Recognition of a Paulinella glutaredoxin-like protein by a nanobody

Target, the glutaredoxin-like protein from Paulinella (possibly a single domain of it): MQLILFTRPGCCLCEGLAKRLALISLPFSIILVNIDKSSKLKLIYNYRVPVLAQRLNGECRELAVISPRLKGTGLMNWLTRNIEL

Starting nanobody (VHH): QVQLVESGGGLVQAGGSLRLSCAASGATDSLGKVTWFRQAPGKEREFVAAVLTIFGITTYLPSVKGRFTISRDNAKNTVYLQMSSLKPEDTAVYYCGGGEHIDLGSNTDAKYWGQGTQVTVSS

The site comprised a target helix bearing C14, E15, A18, K19 and L23, and a neighboring strand running from S29 to N34. The nanobody's CDR2 spanned the two with I54, F55 and I57. In CDR3, I102 formed a main-chain hydrogen bond with target I30, while D29 of CDR1 made a salt bridge to target K37. Residues are numbered sequentially along each chain, not by an antibody convention.

All structures and binding changes described here were computed, and none was measured in the laboratory. Each mutant was made from, and compared with, the best design so far, called the template. Mutations always refer to the nanobody.

(1) Due to F55M and I102V, the predicted interaction was undermined. F55 had lain among target T7, C14, E15, A18 and L32, and I102 against target I30 and L32. The mutant could not be placed reliably. Flexible methionine and shorter valine may have filled these spaces less well, but their effects could not be separated.

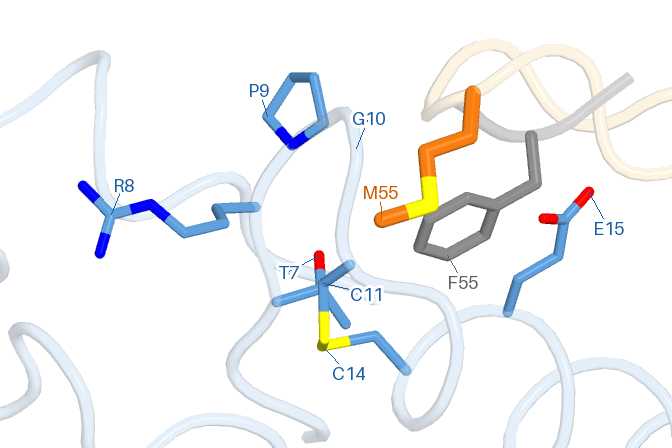
F55M beside target T7, C14 and E15, with the old side chain gray, the new one orange and target residues blue. These views use one predicted model apiece and draw its polar contacts as dashes; the description keeps to bonds found in a majority of the models.

(2) In this binder, K33R boosted predicted binding. Neither side chain at this CDR1 position touched the target consistently, so the effect was presumably indirect. The nanobody shifted, pairing the backbones of I102 and L104 with target L32 and I30, respectively, and resting D103 on target I31. Closer strand pairing may have outweighed the loss of the D29 salt bridge. This mutant became the template.

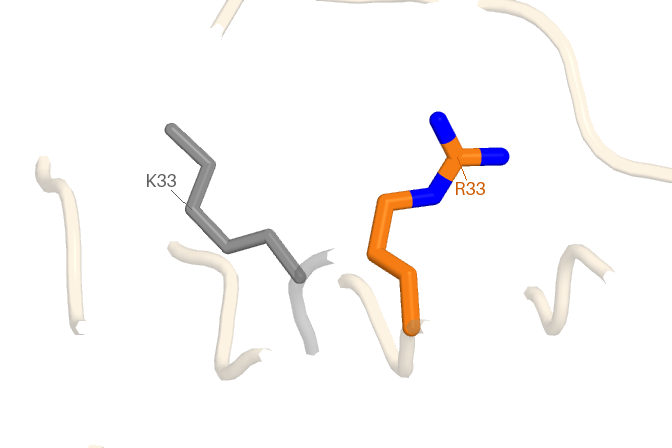
K33R, with no target residue near enough to be shown.

(3) The I54L and L104P changes seemed to hurt in the model. I54 had touched target P9, while L104 had contacted target L21, I30 and L32 in addition to making its backbone bond. No dependable binding mode remained. Proline, which lacks an amide hydrogen and suits strand pairing poorly, was the likelier cause.

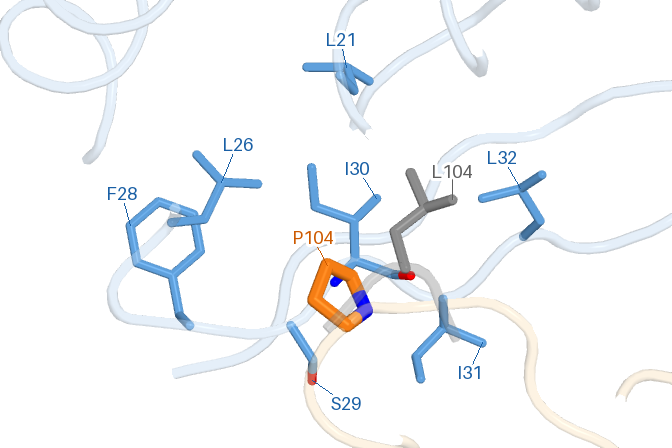
L104P, superimposed on the template's pose, near target L21, I30 and L32.

(4) Introducing D103E, L104G and G105D was predicted to lower binding and left the complex ill defined. D103 had rested on target I31, whereas G105 had no lasting contact. Glycine at 104 removed a hydrophobic side chain and probably loosened the paired backbone, although either neighboring mutation could also have contributed.

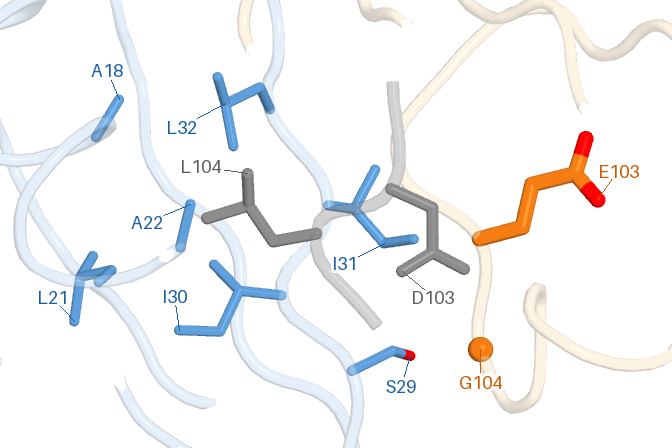
L104G and D103E, overlaid on the template's pose, beside target L21, I30, I31 and L32.

(5) With G32Q, the predicted strength of the interaction was essentially undisturbed. Where glycine had made no steady contact, glutamine reached target I31 and hydrogen-bonded to the backbone of target L32. The nanobody moved, however: I102 switched its backbone bond from target L32 to I30, D103 left target I31, and L104 left target L21. Gains and losses apparently cancelled, and the template was retained.

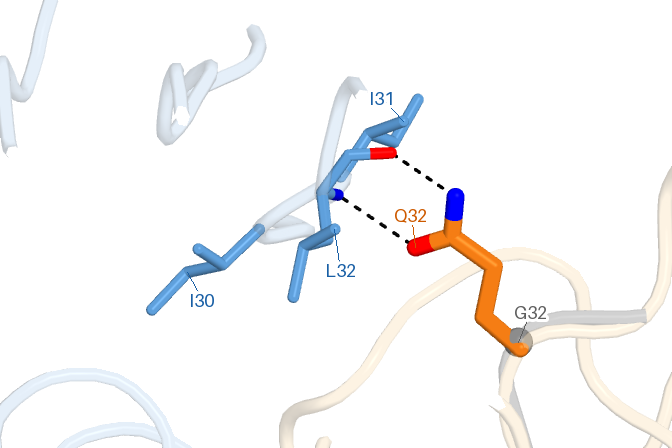
G32Q near target I30, I31 and L32, with the old binder overlaid on the new pose.

(6) In this binder, L104P alone reduced predicted binding, and no reliable complex emerged. Proline probably could not reproduce leucine's packing or its backbone bond to target I30. This mutation was thus sufficient to account for the direction of the change in mutant 3.

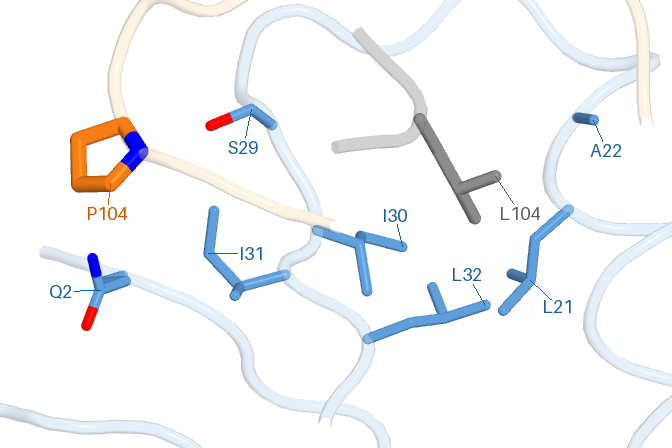
L104P, placed on the template's pose, among target L21, A22, I30 and L32.

(7) The I54K and T59I changes seemed to hurt the modelled interaction severely, leaving no trustworthy orientation. I54 had met target P9, while T59 had only grazed target A22. Placing a charge at a nonpolar contact was a plausible cause, but neither mutation was examined alone.

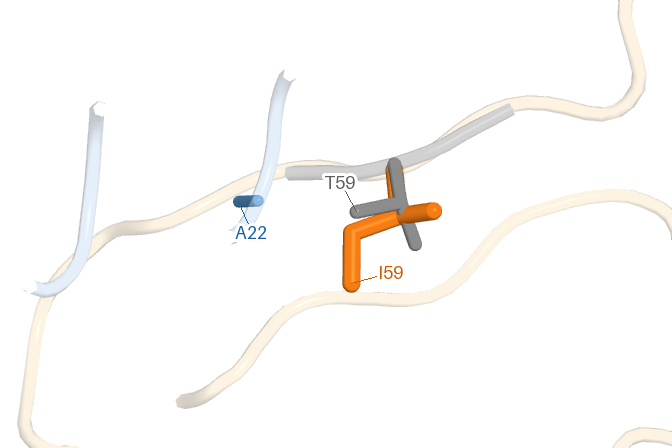
T59I, superimposed on the template's pose, near target A22.

(8) Introducing F55N was predicted to lower binding greatly. The phenyl ring had bridged target C14, E15 and A18 on the helix and T7 and L32 on the strands. With asparagine, the nanobody found no well-defined position, suggesting that a small polar amide could not replace this hydrophobic packing.

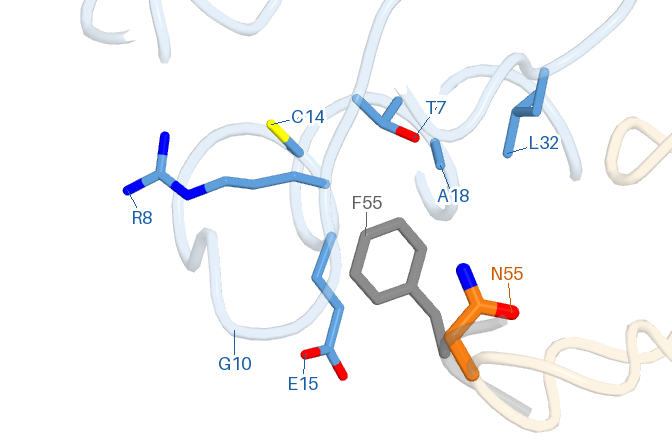
F55N, overlaid on the template's pose, among target T7, C14, E15, A18 and L32.

(9) Due to L52F, the computed interaction was weakened. L52 had only brushed target L32, yet the mutant could not be docked with confidence. So slight a contact explained little; the larger ring may have crowded the interface or distorted CDR2.

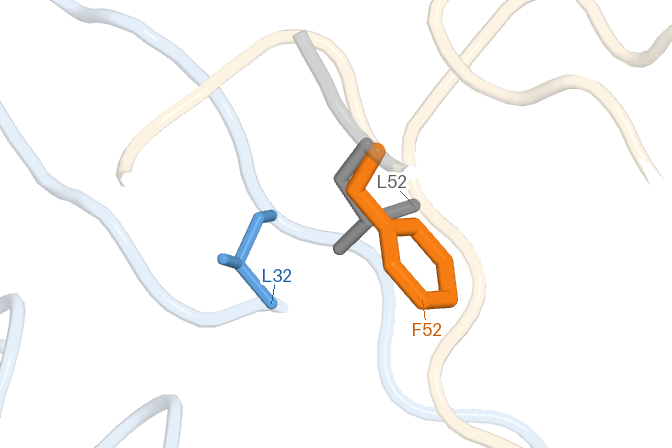
L52F beside target L32.

(10) In this binder, I57V reduced predicted binding. I57 had lain against target A18 and K19, and with valine the binding mode became uncertain. In this template's orientation, the extra methyl group may have been needed to reach the helix.

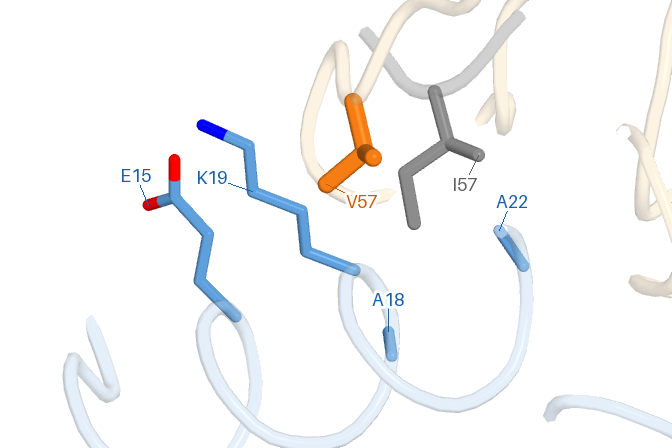
I57V facing target E15, A18, K19 and A22.

(11) The D29G and I54L changes seemed to help in the prediction, and both were carried forward. L54 kept the contact with target P9 and added target L32. Position 29 gave up a backbone hydrogen bond to target K37 and now scarcely met that residue. Broader nonpolar packing by leucine offered one explanation, although glycine may have contributed too.

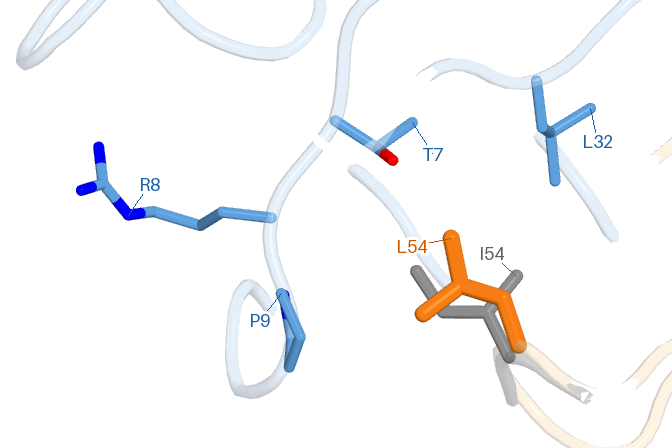
I54L near target T7, R8, P9 and L32.

(12) Introducing L54V, I102L and D103E lowered modelled binding. V54 no longer reached target P9 or L32, and F55 lost target A18. L102 preserved the packing and backbone bond at target L32, and E103 even added a hydrogen bond to target S29. The shortened side chain at 54 was therefore the most likely liability, though it was not isolated.

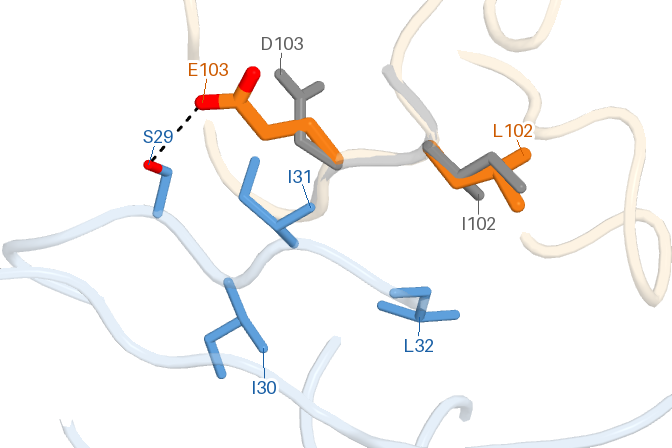
I102L and D103E along target S29 to L32.

(13) Due to G32Q, T53V and F55L, the predicted interaction was reinforced, and all three entered the template. Q32 lay on target I31 and L32 and bonded to the latter's backbone, while V53, like the threonine before it, made no persistent contact. L55 retained target C14, E15 and L32 but gave up T7 and A18. The nanobody shifted, bringing L54 to target N34, I57 to target E15 and H101 to target S29. The backbone bonds gained in mutant 2 were lost, and I102 again paired with target I30. Since G32Q alone had been neutral in an earlier template, the benefit probably depended on the other mutations or on the new background.

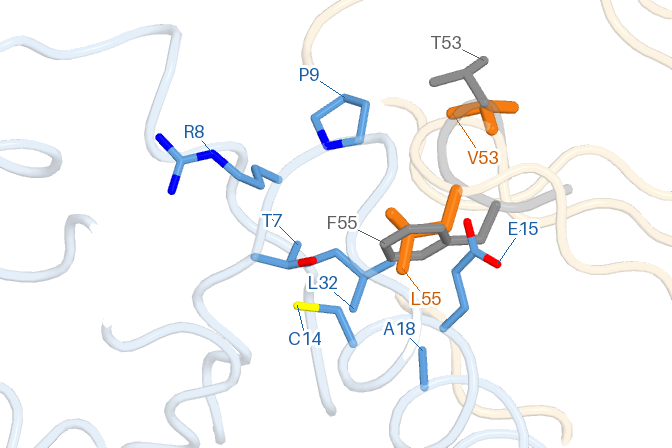
F55L and T53V with target T7, P9, C14, E15, A18 and L32.

(14) In this binder, H101Y with I102V reduced predicted binding. Y101 kept target S29 and added I31; V102 kept its predecessor's contacts, including the backbone bond, and added target A22 and I31. The contacts did not explain the decline, and touching more residues evidently did not ensure a better fit.

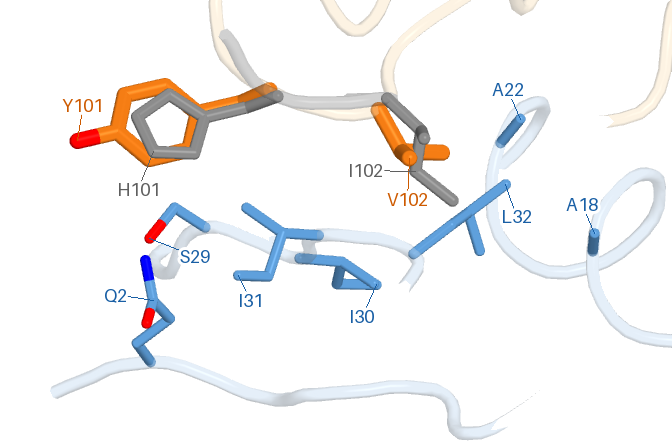
I102V and H101Y near target A22 and S29 to L32.

(15) The I57V change seemed to help in the model this time, and it was adopted. Valine held on to target E15 and K19 while releasing A18. The same mutation had been unfavorable in mutant 10, so the preferred size presumably depended on the surroundings: positions 53 to 55 and the nanobody's orientation had all changed since then.

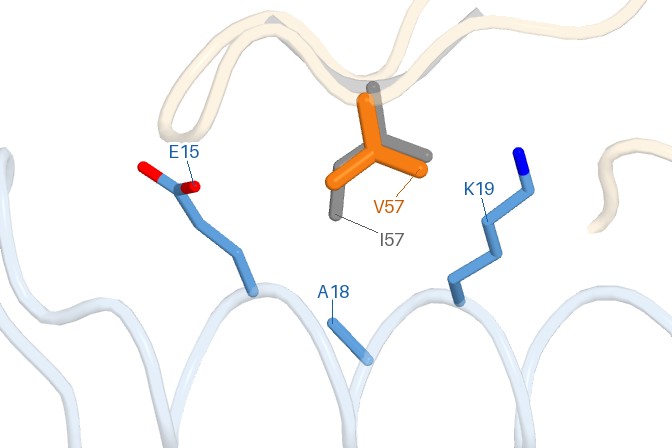
I57V beside target E15, A18 and K19.

(16) Introducing E100R, S106R and K111D was predicted to raise binding, and the mutant became the template. Position 100 only skimmed target I31 before and after, and positions 106 and 111 had no stable contact. L104, however, gained target K19. The redistributed charges may have adjusted the conformation of CDR3, but direct contacts gave no explanation and no single mutation could be credited.

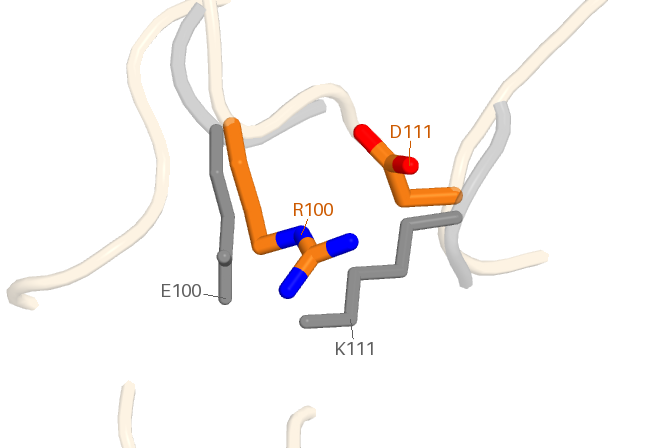
E100R and K111D, with no target residue near enough to be shown.

(17) Due to L52Y, the predicted interaction was severely undermined. L52 had by now settled against target A18, and the tyrosine mutant gave no credible complex. Together with L52F, this suggested that the position had too little room for an aromatic ring.

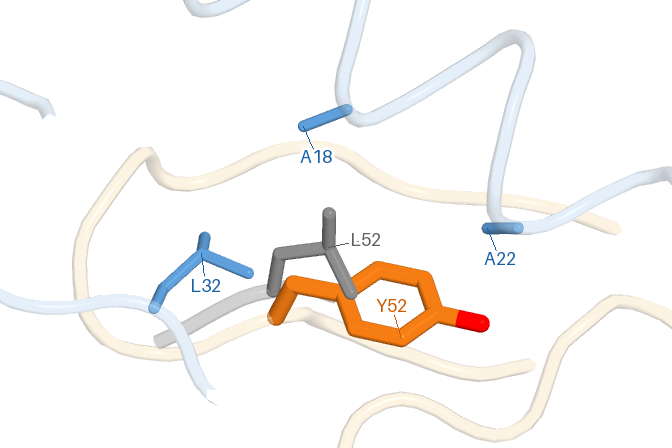
L52Y near target A18, A22 and L32.

The best design was mutant 16, which carried D29G, G32Q, K33R, T53V, I54L, F55L, I57V, E100R, S106R and K111D. Its interface was modelled with confidence, and its predicted binding was far better than that of the starting nanobody.

Final sequence: QVQLVESGGGLVQAGGSLRLSCAASGATGSLQRVTWFRQAPGKEREFVAAVLVLLGVTTYLPSVKGRFTISRDNAKNTVYLQMSSLKPEDTAVYYCGGGRHIDLGRNTDADYWGQGTQVTVSS

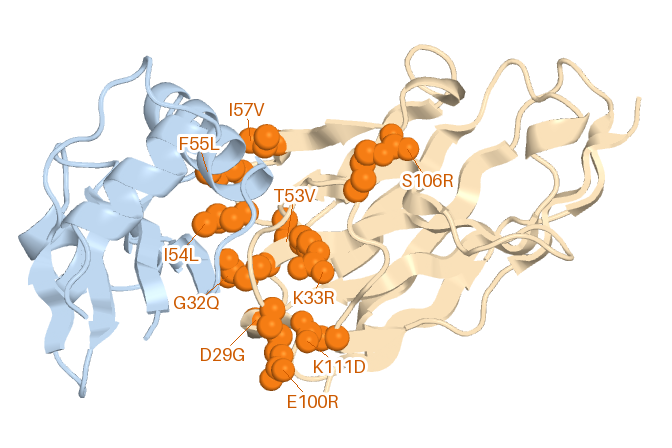
The final complex, with the target pale blue, the nanobody pale orange and side chains that differ from the start as orange spheres.

Overall, the predictions favored a binder that covered the target's helix and strand with nonpolar side chains while hydrogen-bonding to the strand's backbone. In CDR2, this meant leucine at 52 against target A18, leucine at 54 reaching target P9, L32 and N34, and a substantial hydrophobe, leucine or phenylalanine, at 55 between target C14, E15 and L32. Position 57 took isoleucine or valine according to context, and T58 added a backbone hydrogen bond to target K19.

Along the strand, the favored arrangement had Q32 bonded to the backbone of target L32, H101 bonded to target S29, and hydrophobic I102 paired with target I30. L104 finished on the helix, against target K19, A22 and L23, with a main-chain bond to A22. Arginine was preferred to lysine at 33 despite making no steady contact. The predictions disfavored aromatic rings at 52, asparagine at 55 and proline at 104. Lysine or valine at 54, valine at 102 and glycine at 104 were also suspect, although each was seen only alongside other mutations.